Scientist: The target is the alkaline shock family protein YloU from Actinomycetes, possibly just one domain of it: MTSAATELAGVTARPEATELPGATTIDERVVRRIAARAATEVAGVEPDVRVRAEVVGTGATLHVRLPVRYPSPVARVTDACRAHLIARTEALTGLTVPRVDIEVSAMVPEPPERRVR

The starting antibody Fv, numbered sequentially along each chain, is: VH: DVQLQESGPSLVKPSQTLSLTCSVTGDSISSGIWSWIRKFPGNRLEYMGYVNIFGLTNYNPSLKSRISITRDTSKNQYYLDLNSVTTEDTATYYCANLVSGYWGQGTLVTVSA VL: DIVLTQSPATLSVTPGNSVSLSCRASQSVEYMLHWYQQKSHESPRLLIKYASMRASGIPSRFRGRGRGTRFRLSINSVETEDFGMYFCQQRYSEVQTFGGGTKLEIK

Predicted structure:
């Protein structure tokens, strides 16, 4: 008998597949990982995203250091990132995200296209 | 497109367990958060609970002693069990992904002797 | 629990006119307030998420605004298909709650 079945608040004949053992709340490290990955899904965001998360109850505050591809419009990228992080974090964890603070950490140029006449 | 469909009995006797299934197509339930919502006569909506991508649940405290939400990712289904029902549990039950805005059609469950 | 109070309970309008529906929270929900439409014999349809963002496929005549405790849903030039129930929902606190609804009906 696994601890996951006991944590479901009832007796059920339907065993669960892989679940986090013993967890009753979501670890801030998991939230950081989810948010960092979600940020990379946004057009104009470069891969080295750093996130700090503060979780209180069912809410999360995110602090994001966001590398942006030059010459992308920074305000448009950060607005899209904020919206995506809020929606994606809630979609996966159930946590609401009342605050996302974004700091642009770098403007990363695209590699030049090699075309010569 | 994501579709959700509730299934289960439409009539349950008092003191029994109400058991419902939500079948999801068009998305994996392991990649989202899945809720049960009910609507009482008189148009009052009540959040019951959810299960998240890790299989962790959150329950409305008013139901916590009676409710269980589980899932089976291999069948792409999640379930509601509500124990010890009374006539006050008569409602239309919806499964939903509230963040994406996909809802099932709802199923009316009447609790009557 | 955070109580959401919707007003008016019923709003009668002639198609073509504009309306504004109110949702007031008993304590701040920041912008974690969502709006749904429910027509007879249908499930709820998400209209506005996070106070002001239209859900996919929602016409631009639907607009949401607000933050904190006071929120409004505006419908410009109401169409006959818009009649039905409108609910607000907060997902700020651990216990999510819905408003009691506003019925939008033809005058």
């Amino acid at each position: 008998m696994t601890s996951a079945a006991t944590e479901l608040a009832g007796v059920t004949a339907r065993p669960e597949a892989t679940e986090l053992p013993g967890a009753t709340t979501i670890d801030e490290r998991v939230v950081r990982r989810i948010a960092a990955r979600a940020a990379t899904e946004v057009a104009g965001v470069e891969p080295d995203v750093r996130v700090r998360a503060e979780v209180v109850g069912t809410g999360a505050t995110l602090h994001v250091r966001l590398p942006v591809r030059y010459p992308s419009p920074v305000a448009r990228v950060t607005d899209a990132c904020r919206a995506h992080l809020i929606a994606r974090t809630e979609a996966l964890t159930g946590l609401t995200v009342p605050r996302v603070d974004i700091e642009v950490s770098a403007m990363v140029p695209e590699p030049p296209e090699r075309r010569v006449r | 497109d994501v579709q959700l469909q509730e299934s289960g009995p439409s009539l349950v006797k008092p003191s029994q367990t109400l058991s419902l299934t939500c079948s999801v197509t068009g998305d994996s339930i392991s990649s989202g958060i899945w809720s049960w919502i009910r609507k009482f006569p008189g148009n009052r909506l009540e959040y019951m609970g959810y299960v998240n991508i890790f299989g962790l649940t959150n329950y409305n405290p008013s139901l916590k002693s009676r409710i269980s939400i589980t899932r089976d990712t291999s069948k792409n289904q999640y379930y509601l069990d509500l124990n010890s029902v009374t006539t006050e549990d008569t409602a239309t039950y919806y499964c939903a992904n509230l963040v994406s805005g996909y809802w099932g059609q709802g199923t009316l469950v009447t609790v009557s002797a | 629990d955070i109580v959401l109070t919707q007003s008016p309970a019923t709003l009668s309008v002639t198609p073509g006119n504009s309306v504004s529906l109110s949702c007031r929270a008993s304590q701040s929900v920041e912008y974690m307030l969502h709006w749904y439409q429910q027509k007879s014999h249908e499930s709820p349809r998400l209209l506005i998420k996070y106070a002001s963002m239209r859900a996919s496929g929602i016409p631009s005549r639907f607009r949401g605004r607000g933050r904190g405790t006071r929120f409004r849903l505006s419908i410009n030039s109401v169409e006959t298909e818009d009649f039905g129930m409108y609910f607000c929902q907060q997902r700020y606190s651990e216990v999510q709650t819905f408003g009691g609804g506003t019925k939008l009906e033809i005058k």

Colleague: The structures are all models, so every effect on binding is a prediction rather than a measurement.

Scientist: What does light-chain Glu94→Gln do in CDR-L3?

Colleague: The modelled interaction gets stronger, and this becomes the best design so far. Glutamate rests against target Thr58; glutamine keeps that contact and adds a backbone hydrogen bond to it. The pose also shifts, bringing heavy-chain Leu56 against target Thr24. A neutral amide may suit this spot better than a charge, though the shift could contribute too.

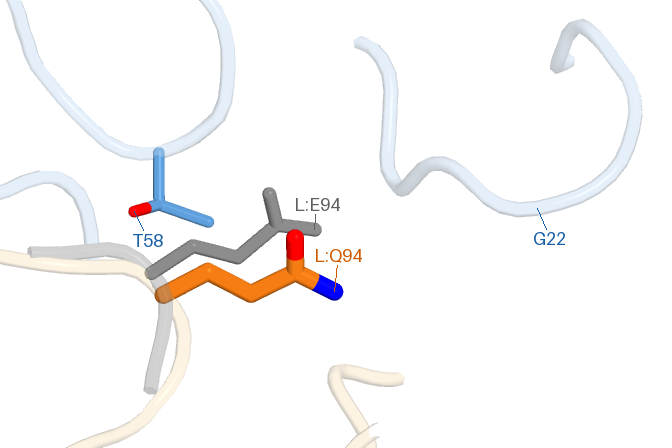
Light-chain Glu94→Gln near target Gly22 and Thr58, with the old side chain gray, the new one orange and target residues blue. Dashes in these pictures mark polar contacts in a single prediction; the description keeps to bonds found in a majority of the models.

Scientist: With Gln94 carried forward, what about light-chain Glu30→Arg in CDR-L1?

Colleague: That is a large predicted loss. Glutamate lies against target Pro98, whereas the arginine design has no reliable pose. Reversing the charge near target Arg99 might cause repulsion, but that is only an inference.

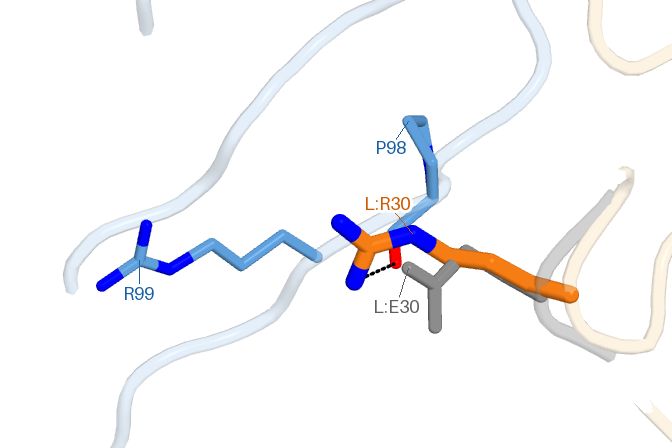
Light-chain Glu30→Arg with target Pro98 and Arg99.

Scientist: And light-chain Met32→Val, in the same loop?

Colleague: It is far inferior by the score. Methionine reaches a nonpolar patch made of target Ile86, Val97 and Pro98, and with valine the complex cannot be placed confidently. Valine is also hydrophobic, but it is short and branched, so it probably cannot span that patch.

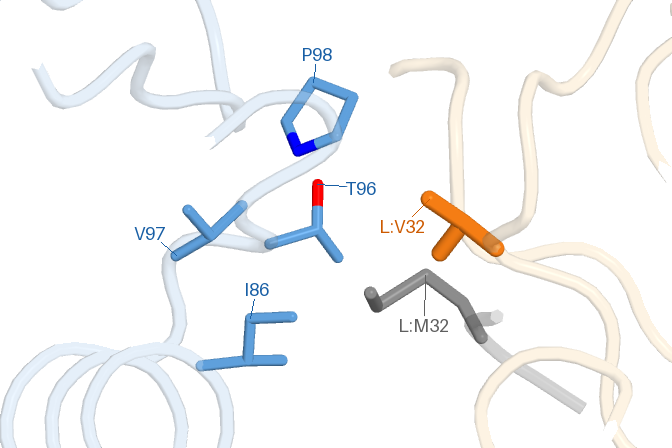
Light-chain Met32→Val with target Ile86, Thr96, Val97 and Pro98.

Scientist: How does heavy-chain Thr57→Ser fare in CDR-H2?

Colleague: The modelled interaction gets weaker. Threonine only grazes target Thr24, while serine makes a backbone hydrogen bond to it, so the contacts do not explain the result. Threonine's extra methyl group may help shape the loop.

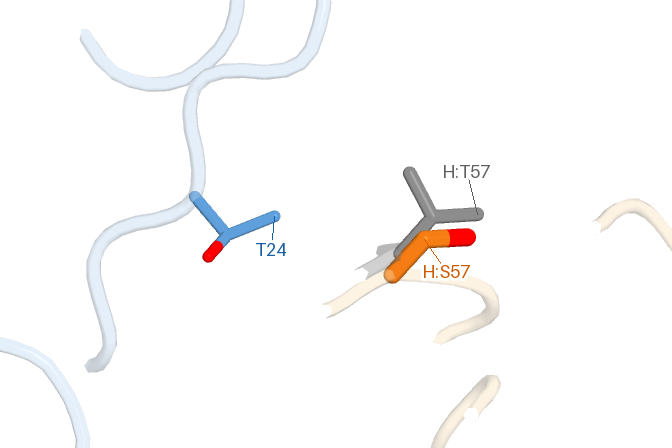
Heavy-chain Thr57→Ser beside target Thr24.

Scientist: What if light-chain Gln94→Tyr puts a ring in CDR-L3?

Colleague: A predicted loss follows, so Gln94 stays. Glutamine has both packing and a backbone hydrogen bond with target Thr58, but tyrosine yields no dependable pose. Taken with the original glutamate, this suggests the site prefers a side chain that is both slender and neutral.

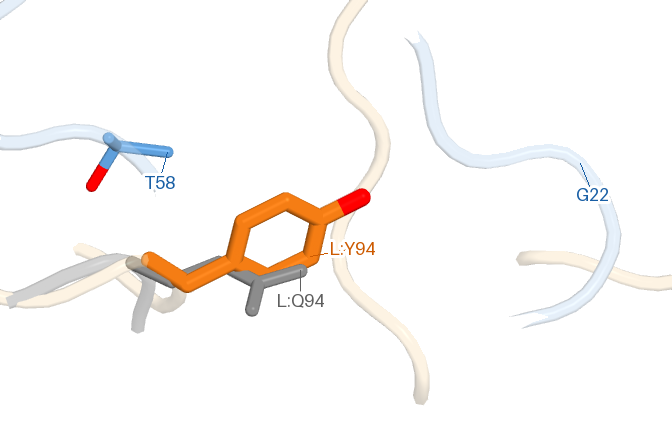
Light-chain Gln94→Tyr near target Gly22 and Thr58.

Scientist: What comes of heavy-chain Leu56→Met in CDR-H2?

Colleague: The modelled interaction is essentially unchanged, and leucine stays. Leucine sits against target Thr24, and methionine touches both Thr24 and Ile26. Either nonpolar side chain seems adequate, and the extra reach brings no clear benefit.

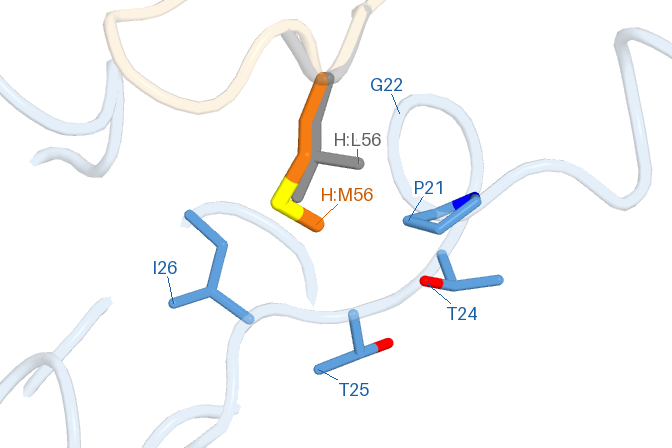
Heavy-chain Leu56→Met with target Pro21, Gly22, Thr24, Thr25 and Ile26.

Scientist: And heavy-chain Asn52→Gln, which lengthens a side chain in that loop?

Colleague: The modelled interaction gets much weaker. Asparagine nestles against target Thr93 and hydrogen-bonds to its backbone; glutamine leaves the pose uncertain. Hydrogen bonds depend on distance and angle, so one more methylene probably carries the amide out of position.

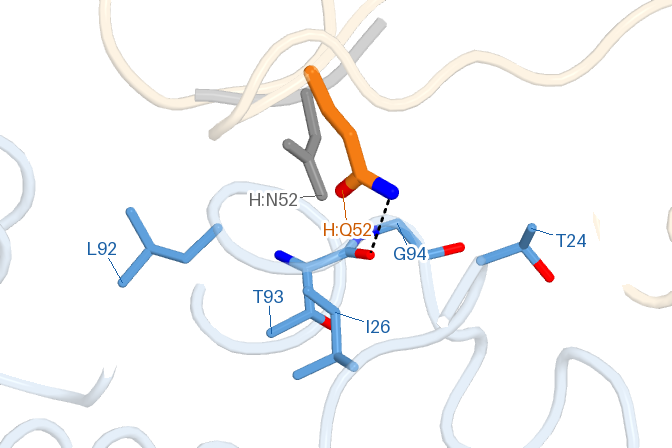
Heavy-chain Asn52→Gln with target Thr24, Ile26, Leu92, Thr93 and Gly94.

Scientist: What happens with light-chain Tyr50→Phe in CDR-L2?

Colleague: It brings a large predicted loss. Tyrosine lies on Ile86 and Ala87 of a target helix and hydrogen-bonds to target Glu90. The phenylalanine design has no trustworthy pose. Only the hydroxyl is removed, which points to that hydrogen bond as important.

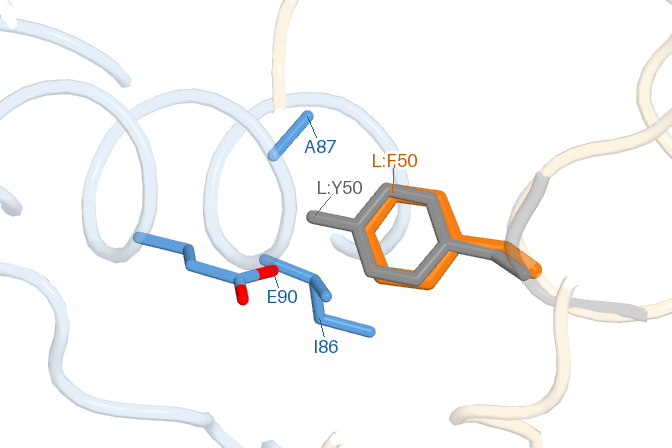
Light-chain Tyr50→Phe with target Ile86, Ala87 and Glu90.

Scientist: How about heavy-chain Leu56→Asp?

Colleague: That design is inferior by the score. Leucine's contact with target Thr24 gives way to an uncertain pose. Since methionine is tolerated here, the likely trouble is putting a short, charged group where nonpolar packing serves well.

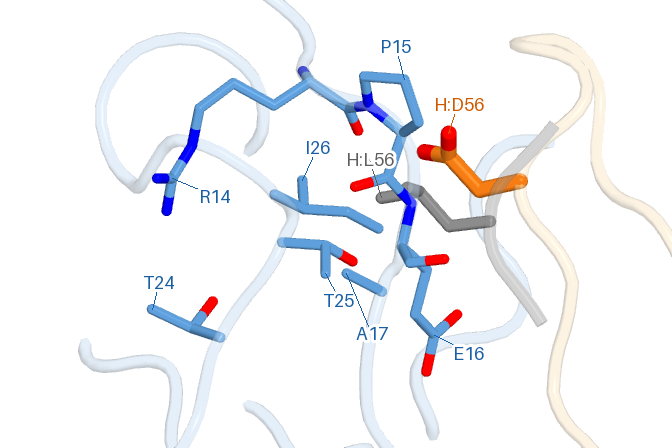
Heavy-chain Leu56→Asp with target Arg14, Pro15, Glu16, Ala17 and Thr24 through Ile26.

Scientist: What does heavy-chain Ile33→Leu do in CDR-H1?

Colleague: It gives a predicted gain and becomes the best design so far. Isoleucine touches target Ala91, Thr93 and Gly94, while leucine touches only Gly94. Elsewhere, heavy-chain Ile53 gains a backbone-to-backbone hydrogen bond with target Leu92, and light-chain Glu30 loses contact with target Pro98. Moving the branch point away from the backbone may let the neighboring loop settle better against the helix end.

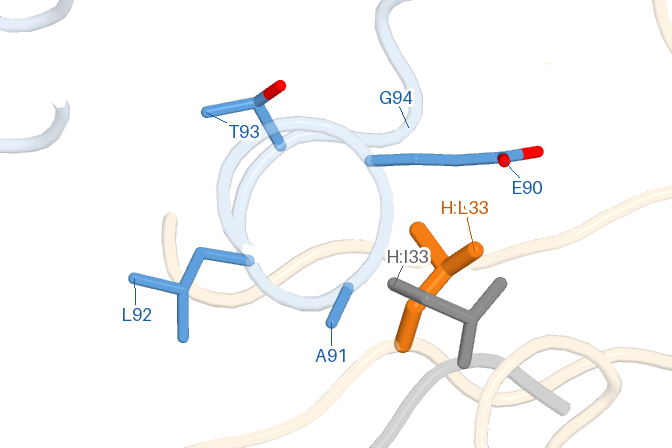
Heavy-chain Ile33→Leu with target Glu90 through Gly94.

Scientist: With Leu33 now in place, how does light-chain Tyr50→Phe fare?

Colleague: Again the modelled interaction gets much weaker. Tyrosine still covers target Ile86 and Ala87 and bonds to Glu90, and phenylalanine again gives no reliable placement. The heavy-chain replacement apparently does not make up for the missing hydroxyl.

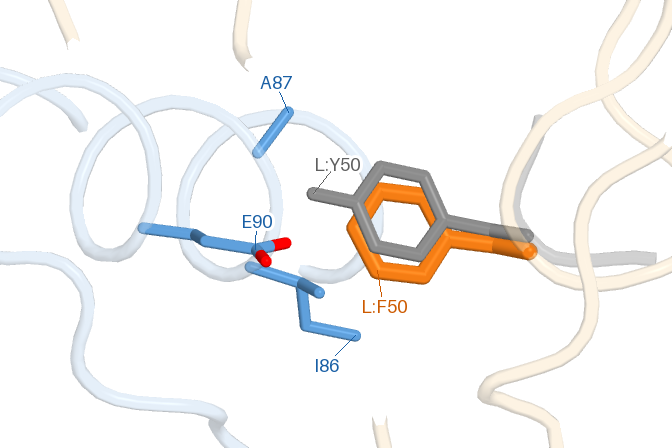
Light-chain Tyr50→Phe in the Leu33 design, with target Ile86, Ala87 and Glu90.

Scientist: What about the other chain, with heavy-chain Tyr50→Gln in CDR-H2?

Colleague: The result is a predicted loss. This tyrosine lies against target Gly94 and hydrogen-bonds to its backbone, whereas glutamine merely brushes it. Light-chain Glu30 regains its contact with target Pro98, but that is not enough. Glycine leaves the backbone exposed, and a flat ring probably covers it better than a thin, flexible chain.

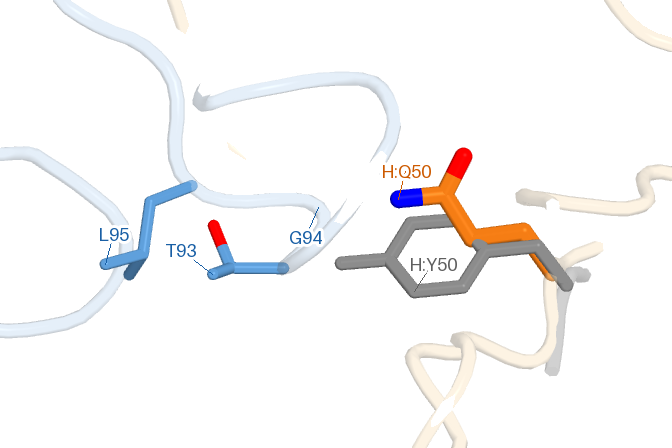
Heavy-chain Tyr50→Gln with target Thr93, Gly94 and Leu95.

Scientist: And light-chain Ser93→His in CDR-L3?

Colleague: It is about level by the score, so serine stays. Serine has no lasting contact with the target, and histidine only skims target Thr58. Heavy-chain Tyr50 also loses its hydrogen bond to target Gly94, a hint that this bond matters little.

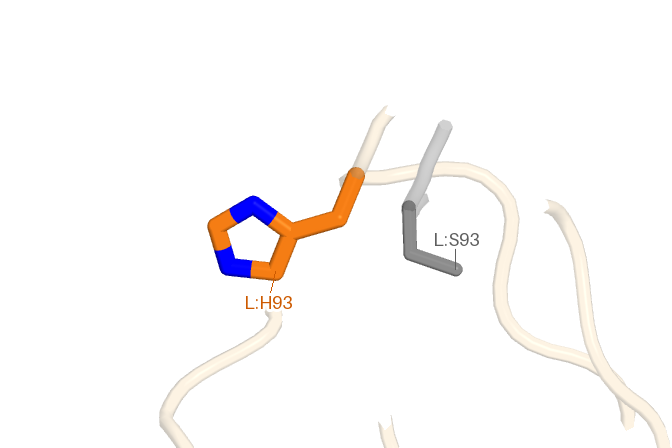
Light-chain Ser93→His, with no target residue close enough to be drawn.

Scientist: What is the effect of light-chain Arg91→Thr, also in CDR-L3?

Colleague: The predicted loss is large. Arginine forms a salt bridge with target Glu90, and with threonine the model finds no convincing pose. Threonine has neither the reach nor the positive charge, so the carboxylate is probably left without a key partner.

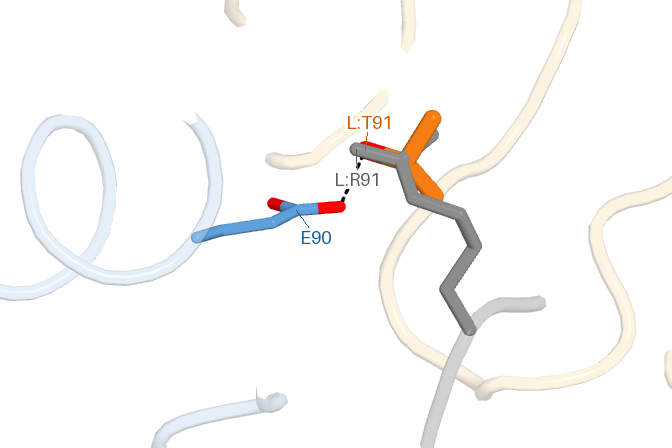
Light-chain Arg91→Thr with target Glu90.

Scientist: How does heavy-chain Tyr50→Trp come out?

Colleague: It is superior by the score and is now the best design so far. Tryptophan keeps the packing against target Gly94 but gives up tyrosine's hydrogen bond to that backbone. With glutamine below tyrosine and tryptophan above it, broad aromatic surface seems to matter more here than the bond.

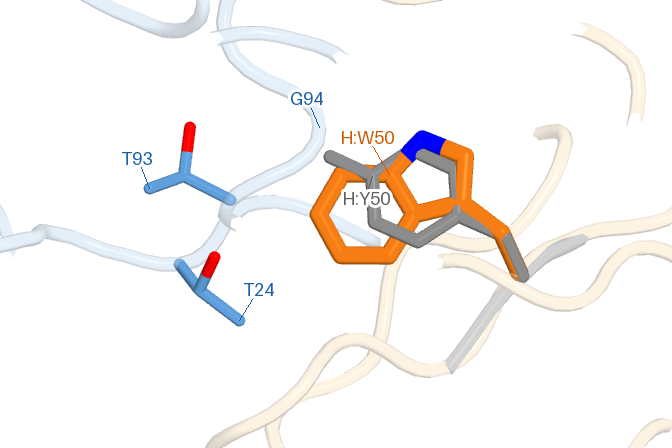
Heavy-chain Tyr50→Trp with target Thr24, Thr93 and Gly94.

Scientist: Keeping that tryptophan, what about light-chain Tyr50→Leu?

Colleague: The modelled interaction gets weaker. Tyrosine contacts target Ile86, Ala87 and Glu90; leucine rests on Ala83 and Ile86 and makes no bond to Glu90. Like phenylalanine, it lacks the hydroxyl, so nonpolar packing alone appears insufficient. The contacts do not show why leucine's loss is milder, and the rest of the binder differs between those comparisons.

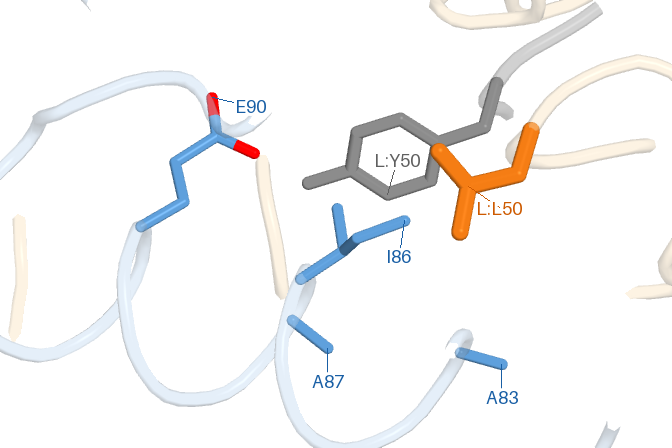
Light-chain Tyr50→Leu with target Ala83, Ile86, Ala87 and Glu90.

Scientist: And light-chain Arg91→Thr in the design carrying heavy-chain Trp50?

Colleague: Once more it is far inferior by the score. Arginine still pairs with target Glu90, and threonine again leaves the pose unresolved. The tryptophan does not seem to relieve the need for that salt bridge.

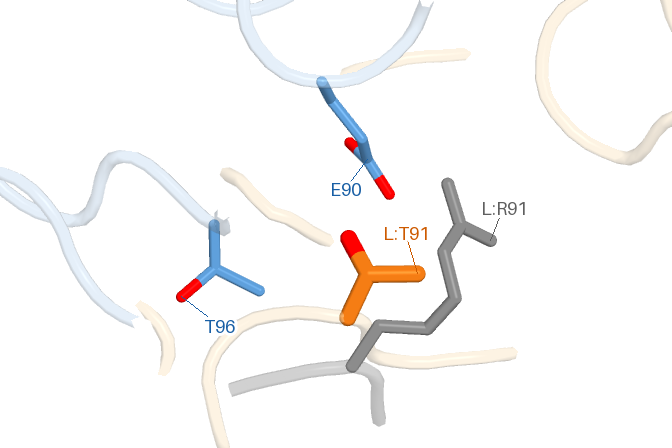
Light-chain Arg91→Thr in the Trp50 design, with target Glu90 and Thr96.

Scientist: What does light-chain Tyr31→Arg do in CDR-L1?

Colleague: It yields a predicted gain and is kept. In the starting design, this tyrosine touches target Ile86 and Pro98 and hydrogen-bonds to the backbone of Val97 and Pro98, but in the best design so far it only grazes Pro98. Arginine makes no persistent target contact at all, so direct contacts do not account for the gain.

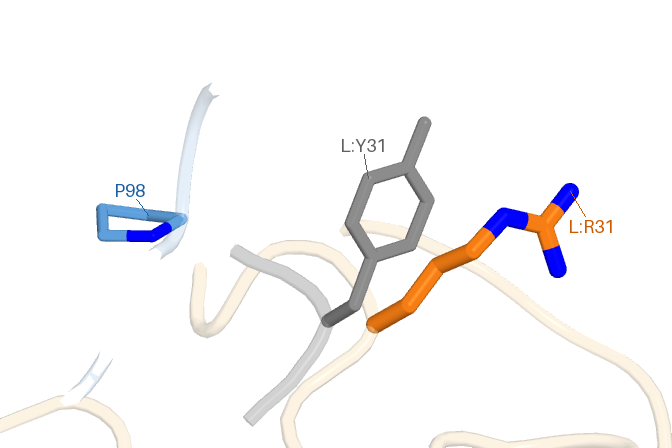
Light-chain Tyr31→Arg near target Pro98.

Scientist: Which design is best overall?

Colleague: The one combining heavy-chain Ile33→Leu/Tyr50→Trp with light-chain Tyr31→Arg/Glu94→Gln. It shows a large predicted gain over the start, and its interface is modelled with confidence. Its sequence is: VH: DVQLQESGPSLVKPSQTLSLTCSVTGDSISSGLWSWIRKFPGNRLEYMGWVNIFGLTNYNPSLKSRISITRDTSKNQYYLDLNSVTTEDTATYYCANLVSGYWGQGTLVTVSA VL: DIVLTQSPATLSVTPGNSVSLSCRASQSVERMLHWYQQKSHESPRLLIKYASMRASGIPSRFRGRGRGTRFRLSINSVETEDFGMYFCQQRYSQVQTFGGGTKLEIK

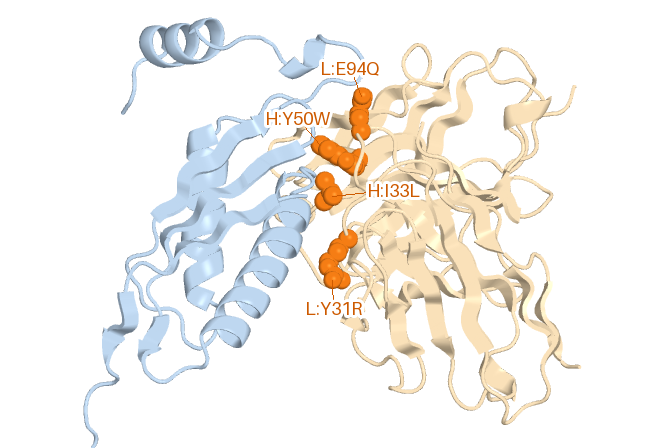
The whole final complex, with the target pale blue, the binder pale orange and side chains that differ from the start as orange spheres.

Scientist: So what does this target want from a binder?

Colleague: The predictions favor two partners for target Glu90: a long, positive side chain at light-chain Arg91 and a hydroxyl-bearing ring at light-chain Tyr50, which also covers target Ile86 and Ala87. Beside them, light-chain Met32 supplies nonpolar reach to target Ile86 and Pro98, while light-chain Glu30 and Tyr92 also meet Pro98.

Where the target helix ends, they favor a close fit to the backbone. That means the short amide of heavy-chain Asn52 at target Thr93, the broad ring of heavy-chain Trp50 on target Gly94, and backbone hydrogen bonds from heavy-chain Leu33 and Ile53 to target Ala91 and Leu92, both present in the final model. Toward the edges, they favor a nonpolar side chain at heavy-chain 56 against target Thr24, glutamine at light-chain 94 against target Thr58, and arginine over tyrosine at light-chain 31.

On the light chain, they argue against removing either partner of target Glu90, shortening Met32, reversing the charge of Glu30 or putting tyrosine at 94. On the heavy chain, they disfavor lengthening Asn52, losing the ring at 50, placing an acid at 56 or trimming Thr57 to serine. An added contact alone is no assurance of a predicted gain, since shape and placement seem to count for more.